# Nanobody design against a Helicobacter RelE/ParE family toxin

The starting design is a 126-residue nanobody (VHH) with no reliably predicted position on its target, a Helicobacter RelE/ParE family toxin from a type II toxin-antitoxin system.

Target sequence: MQLEIQAPAFKEIQKDFDRKTQEQIIEKLAYFAQNYESIIQTKNVEKLQNSDVYKYRLSLDIRAIFITYYEYENGIIVILSVTSRQNAYKSTKMQKYENLANDFLKSHKTPKKEIK

Starting design: QVQLVESGGGLVQAGGSLRLSCAASGRGFSLYSVGWFRQAPGKEREIVGAILAFRTRAYYADSVRGRVTISRDYAQNTVYLQMNSLKPEDTAVYYCAAVEVTTGTVLVYPSDYDYWGQGTQVTVSS

All structures, and every rise or fall in binding, are computed and have not been checked by experiment. Residues are numbered sequentially along each chain, without an antibody scheme. Each variant is built on and compared with the reference, the best design so far.

## 1. Y32G + A58G

Y32G + A58G is expected to hurt. The binder loses an aromatic ring in CDR1 and a methyl group in CDR2. Glycine may loosen these loops, but neither design can be placed reliably, so contacts offer no explanation. The starting design remains the reference.

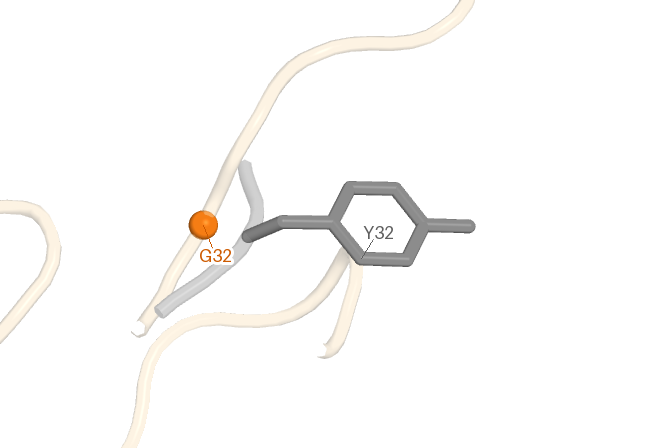
Y32G, with the old binder laid onto the new pose, the old side chain gray and the new orange; target residues, blue elsewhere, are too distant to draw. Each close-up shows one of several predicted models, with close polar atoms joined by dashes; the discussion ignores those that don't recur across predictions.

## 2. G28H + V101P

Computed binding goes up with G28H + V101P, which becomes the reference. A defined pose emerges: His28 in CDR1 rests against target Arg19, while Pro101 in CDR3 meets target Phe10 and hydrogen-bonds through its backbone to target Gln14. Proline may steady the loop beside this helix, although either substitution could account for the gain.

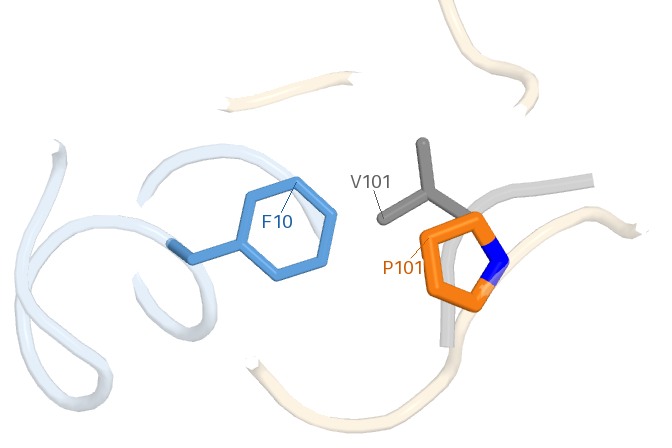
V101P beside target Phe10.

## 3. F54H

F54H is strongly favored by the calculation and is carried forward. Both versions of this CDR2 residue form a main-chain hydrogen bond with target Ile5, on a strand, and lie against target Phe10. His54 gives up the packing on Ile5, and binder Leu31 loses contact with target Arg19. These losses do not explain the gain; perhaps a smaller, more polar ring fits better beside the paired backbones.

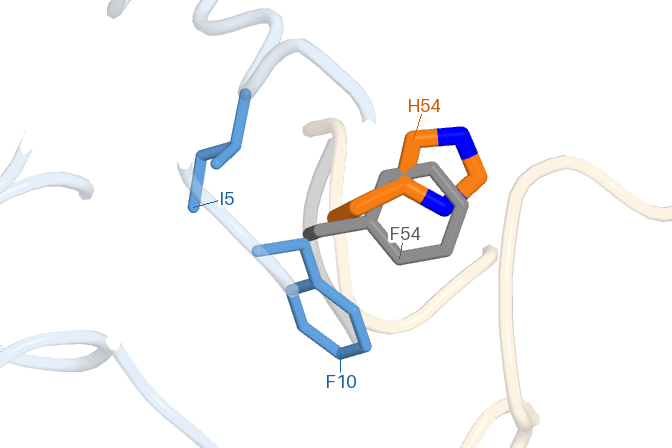
F54H with target Ile5 and Phe10.

## 4. H54L + R55V + P101T

The predicted effect of H54L + R55V + P101T is strongly negative. In the reference, His54 and Pro101 both contact target Phe10, and Arg55 lies along target Glu4. The variant has no dependable pose, plausibly because the CDR2 and CDR3 footholds are disturbed together.

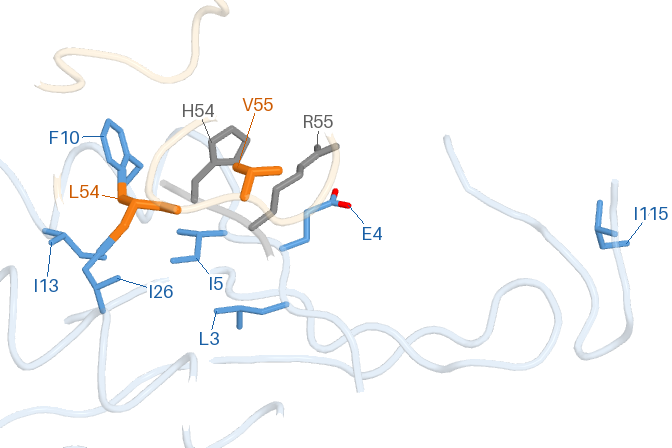
H54L + R55V amid target residues including Leu3, Glu4, Ile5 and Phe10.

## 5. R57G + A58Y + T103N

With R57G + A58Y + T103N, computed binding drops sharply. In the reference, Arg57 has a backbone hydrogen bond to target Gln2 and a salt bridge to target Glu71. Binder Ala58 makes no lasting contact, and Thr103 only grazes target Phe10. The variant's placement is uncertain; a lost charge pair or a more flexible CDR2 could be responsible.

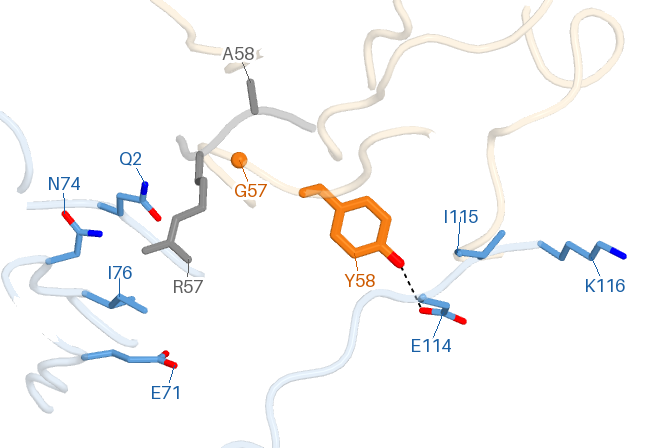
R57G + A58Y near target residues including Gln2, Glu71 and Ile76.

## 6. T102V

T102V is predicted to be neutral, so the reference keeps Thr102. Threonine and the similarly shaped valine both just brush target Gln14, suggesting that this CDR3 hydroxyl contributes little.

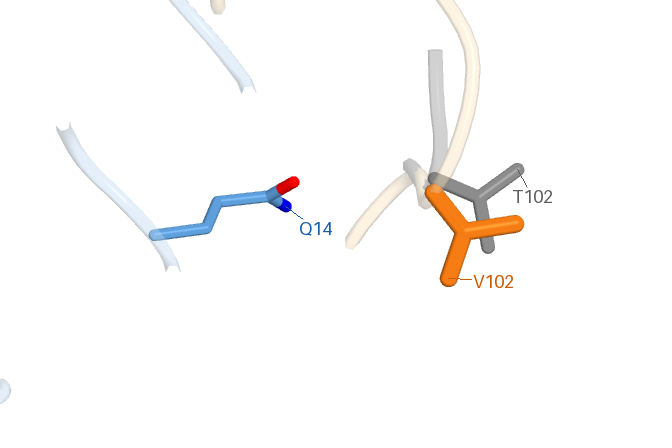
T102V next to target Gln14.

## 7. T56I + E100S

T56I + E100S is predicted to be highly deleterious. In the reference, Thr56 packs and pairs backbones with target Leu3, and its side chain hydrogen-bonds to target Gln2 and the Leu3 backbone. Binder Glu100 forms a salt bridge with target Arg19. Isoleucine lacks the hydroxyl and serine the charge, and either loss might explain why the pose is no longer well defined.

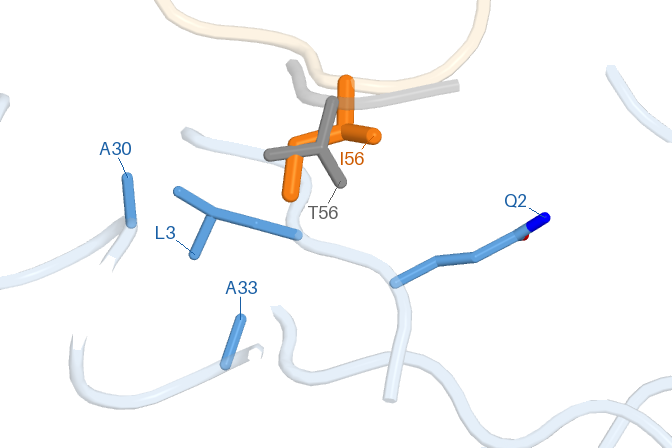
T56I with target Gln2, Leu3, Ala30 and Ala33.

## 8. L31S + T56L + V106W

The calculation strongly disfavors L31S + T56L + V106W. The binder again loses the Thr56 hydroxyl, along with the Leu31 side chain that lies against target Gln22 and Glu23. A bulky tryptophan replaces Val106 beside target Ile115. No trustworthy pose results, which fits a need for threonine at position 56 without proving it.

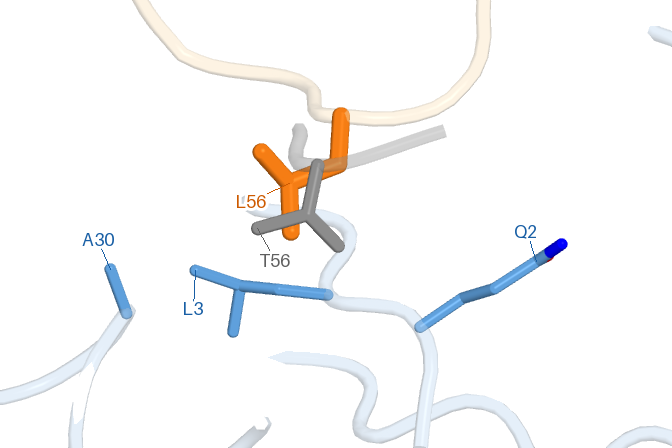
T56L with target Gln2, Leu3 and Ala30.

## 9. R55H

R55H is expected to hurt considerably. Histidine contacts target Glu4 as arginine does, and binder Tyr59 even gains contact with target Lys112, so the contacts leave the drop unexplained. Arginine's reach and positive charge may suit the acidic Glu4 better than a short, mostly neutral ring. Variant 3 is still the reference.

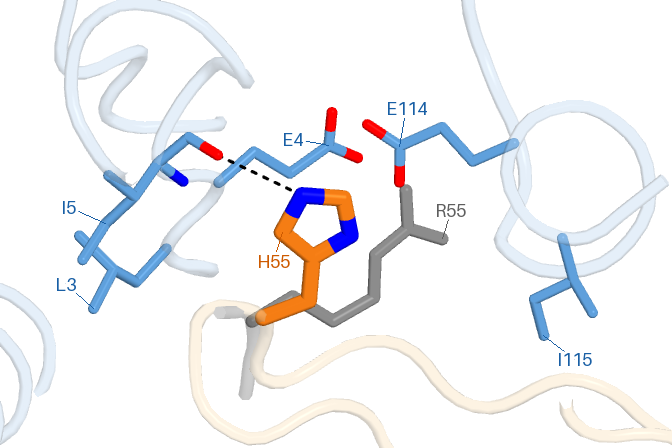
R55H near target residues including Leu3, Glu4 and Ile5.

## 10. R57F + Y59W + E100Y

R57F + Y59W + E100Y is predicted to be beneficial and becomes the reference. Phe57 trades arginine's polar contacts for packing across target Gln2, Leu3, Glu4 and Ile76. Trp59 meets target Ile115, as tyrosine does. Tyr100 gives up the salt bridge to target Arg19, instead lying against that residue and hydrogen-bonding to target Gln22.

Elsewhere, binder Arg55 gains a salt bridge to target Glu4, Leu31 regains target Arg19, and Thr56 reaches target Ala30. Binder Ser30 loses contact with target Glu23, and Thr56 loses its hydrogen bond to target Gln2. Broad aromatic packing may be worth more here than the charge pairs it replaces, though no substitution is tested alone.

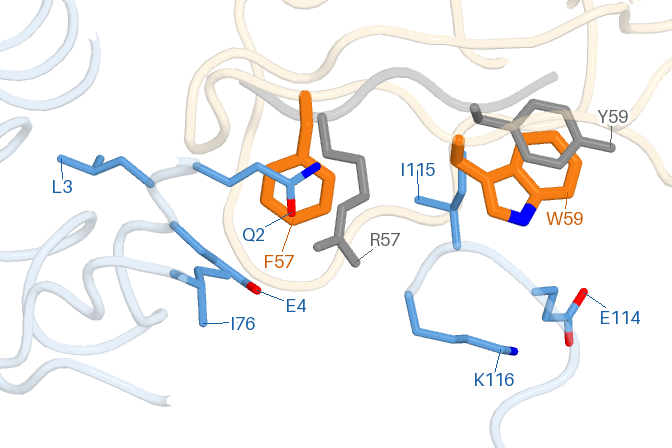
R57F + Y59W with target residues including Gln2, Leu3, Glu4, Ile76 and Ile115.

## 11. S30Q + Y100D

Computed binding goes down steeply with S30Q + Y100D. Binder Ser30 sits against target Glu27 and hydrogen-bonds to it, whereas the longer Gln30 only skims that helix. Asp100 forms a salt bridge with target Arg19 but lacks tyrosine's packing and its bond to target Gln22. The bridge from binder Arg55 to target Glu4 also disappears. Pairing charges with Arg19 apparently cannot offset these losses.

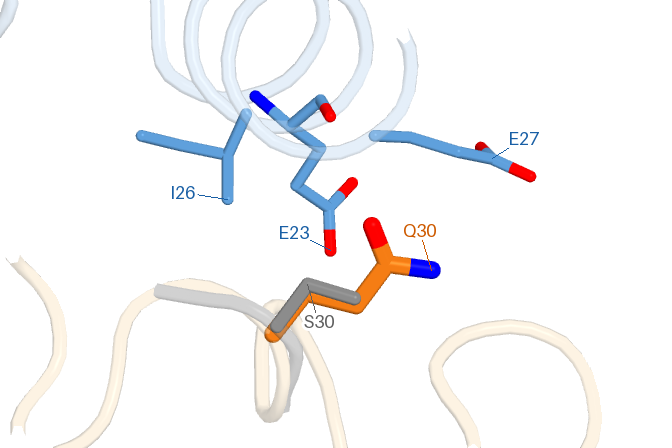
S30Q facing target Glu23, Ile26 and Glu27.

## 12. S30G + L31E + A53T

S30G + L31E + A53T has a large negative predicted effect. In the reference, Ser30 bonds to target Glu27, Leu31 lies across target Arg19, Gln22, Glu23 and Ile26, and Ala53 touches target Phe10. The variant cannot be placed with confidence. Glutamate may be unwelcome near target Glu23 and Ile26, glycine lacks serine's hydroxyl, and threonine could crowd Phe10.

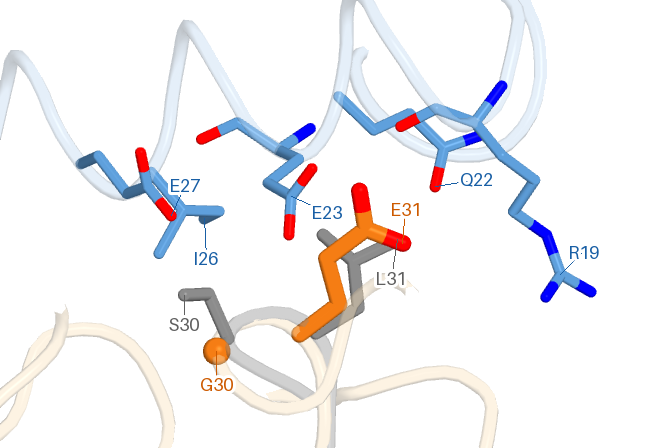
L31E + S30G laid onto the reference pose, with target Arg19, Gln22, Glu23, Ile26 and Glu27.

## 13. Y100W + P101L + T103V

Y100W + P101L + T103V is heavily disfavored by the calculation. Tryptophan lacks the Tyr100 hydroxyl available to target Gln22, and leucine removes the Pro101 ring from target Phe10. Binder Thr103 makes only glancing contacts, so the first two substitutions seem likelier causes, but there is no reliable pose in which to check.

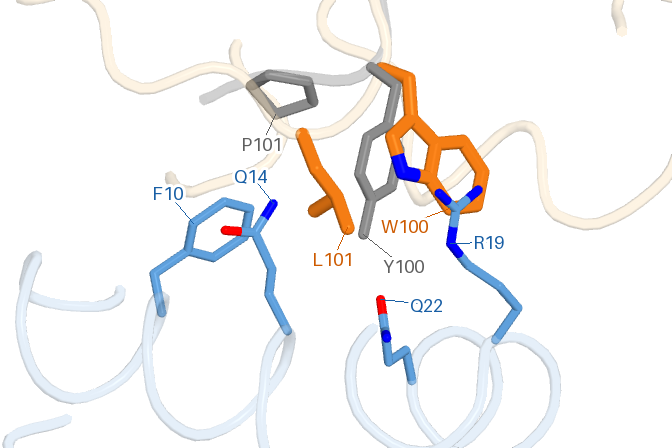
P101L + Y100W laid onto the reference pose, with target Phe10, Gln14, Arg19 and Gln22.

## 14. T103D + V106T + L107G

T103D + V106T + L107G is expected to help, and all three are kept. Where Thr103 merely grazes target Ala7, Lys11 and Gln14, Asp103 forms a salt bridge with Lys11. Binder position 106 loses its faint contact with target Ile115 and Lys116, and position 107 has no persistent contact either way. Binder His28 gains packing against target Lys20 and Glu23. The new charge pair is a plausible contributor, though it is not isolated.

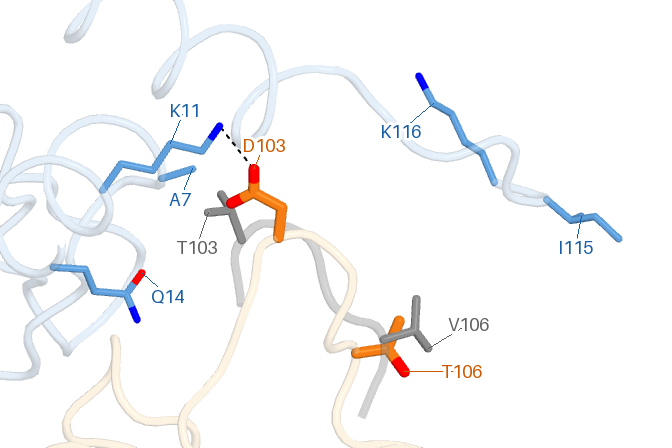
T103D + V106T with target Ala7, Lys11, Gln14, Ile115 and Lys116.

## 15. H28N + R55F + P101I

H28N + R55F + P101I is predicted to be severely deleterious. It removes the His28 ring from target Arg19, Lys20 and Glu23, the Arg55 charge from target Glu4, and the Pro101 ring from target Phe10. The pose becomes uncertain, perhaps because all three loops are disturbed at once. The reference is unchanged.

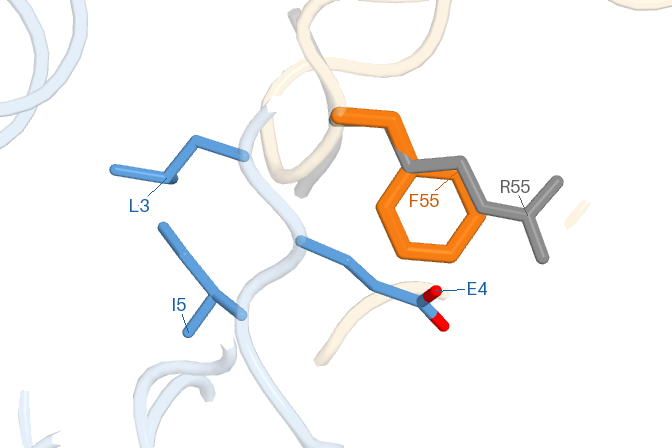
R55F laid onto the reference pose, with target Leu3, Glu4 and Ile5.

## Final design

Variant 14 is the best overall, with a confidently modelled interface and far better predicted binding than the start. It carries G28H + F54H + R57F + Y59W + E100Y + V101P + T103D + V106T + L107G.

Final sequence: QVQLVESGGGLVQAGGSLRLSCAASGRHFSLYSVGWFRQAPGKEREIVGAILAHRTFAWYADSVRGRVTISRDYAQNTVYLQMNSLKPEDTAVYYCAAVYPTDGTTGVYPSDYDYWGQGTQVTVSS

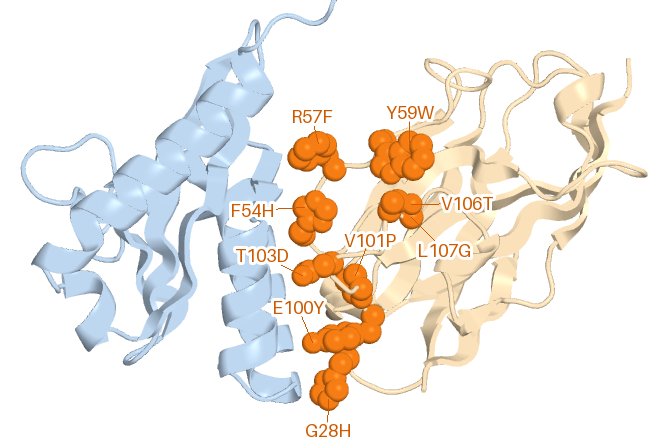
The final complex, with the target pale blue, the binder pale orange and side chains that differ from the start as orange spheres.

## What this target wants from a binder

The predictions favor a CDR2 that pairs backbones with the target strand from Gln2 to Ile5. The clearest preferences, each from a single substitution, are histidine over phenylalanine at binder position 54 and arginine over histidine at 55, beside target Glu4. Combined substitutions also support a hydroxyl at 56 and an aromatic ring at 57.

Along the target helix from Arg19 to Ala30, the favored binder offers the His28 ring, a small hydrogen-bonding Ser30, a hydrophobic Leu31, framework Tyr74, and Tyr100, which both packs and hydrogen-bonds. Binder Ala53, His54 and Pro101 gather around target Phe10, and an acidic residue at 103 complements target Lys11.

The calculation disfavors variants that put aliphatic residues at binder position 56, polar ones at 31, or replace Ser30, Tyr100 or Pro101, although these substitutions always come with others. Salt bridges are best added where they cost little packing, since trading an aromatic contact for one is not favored here.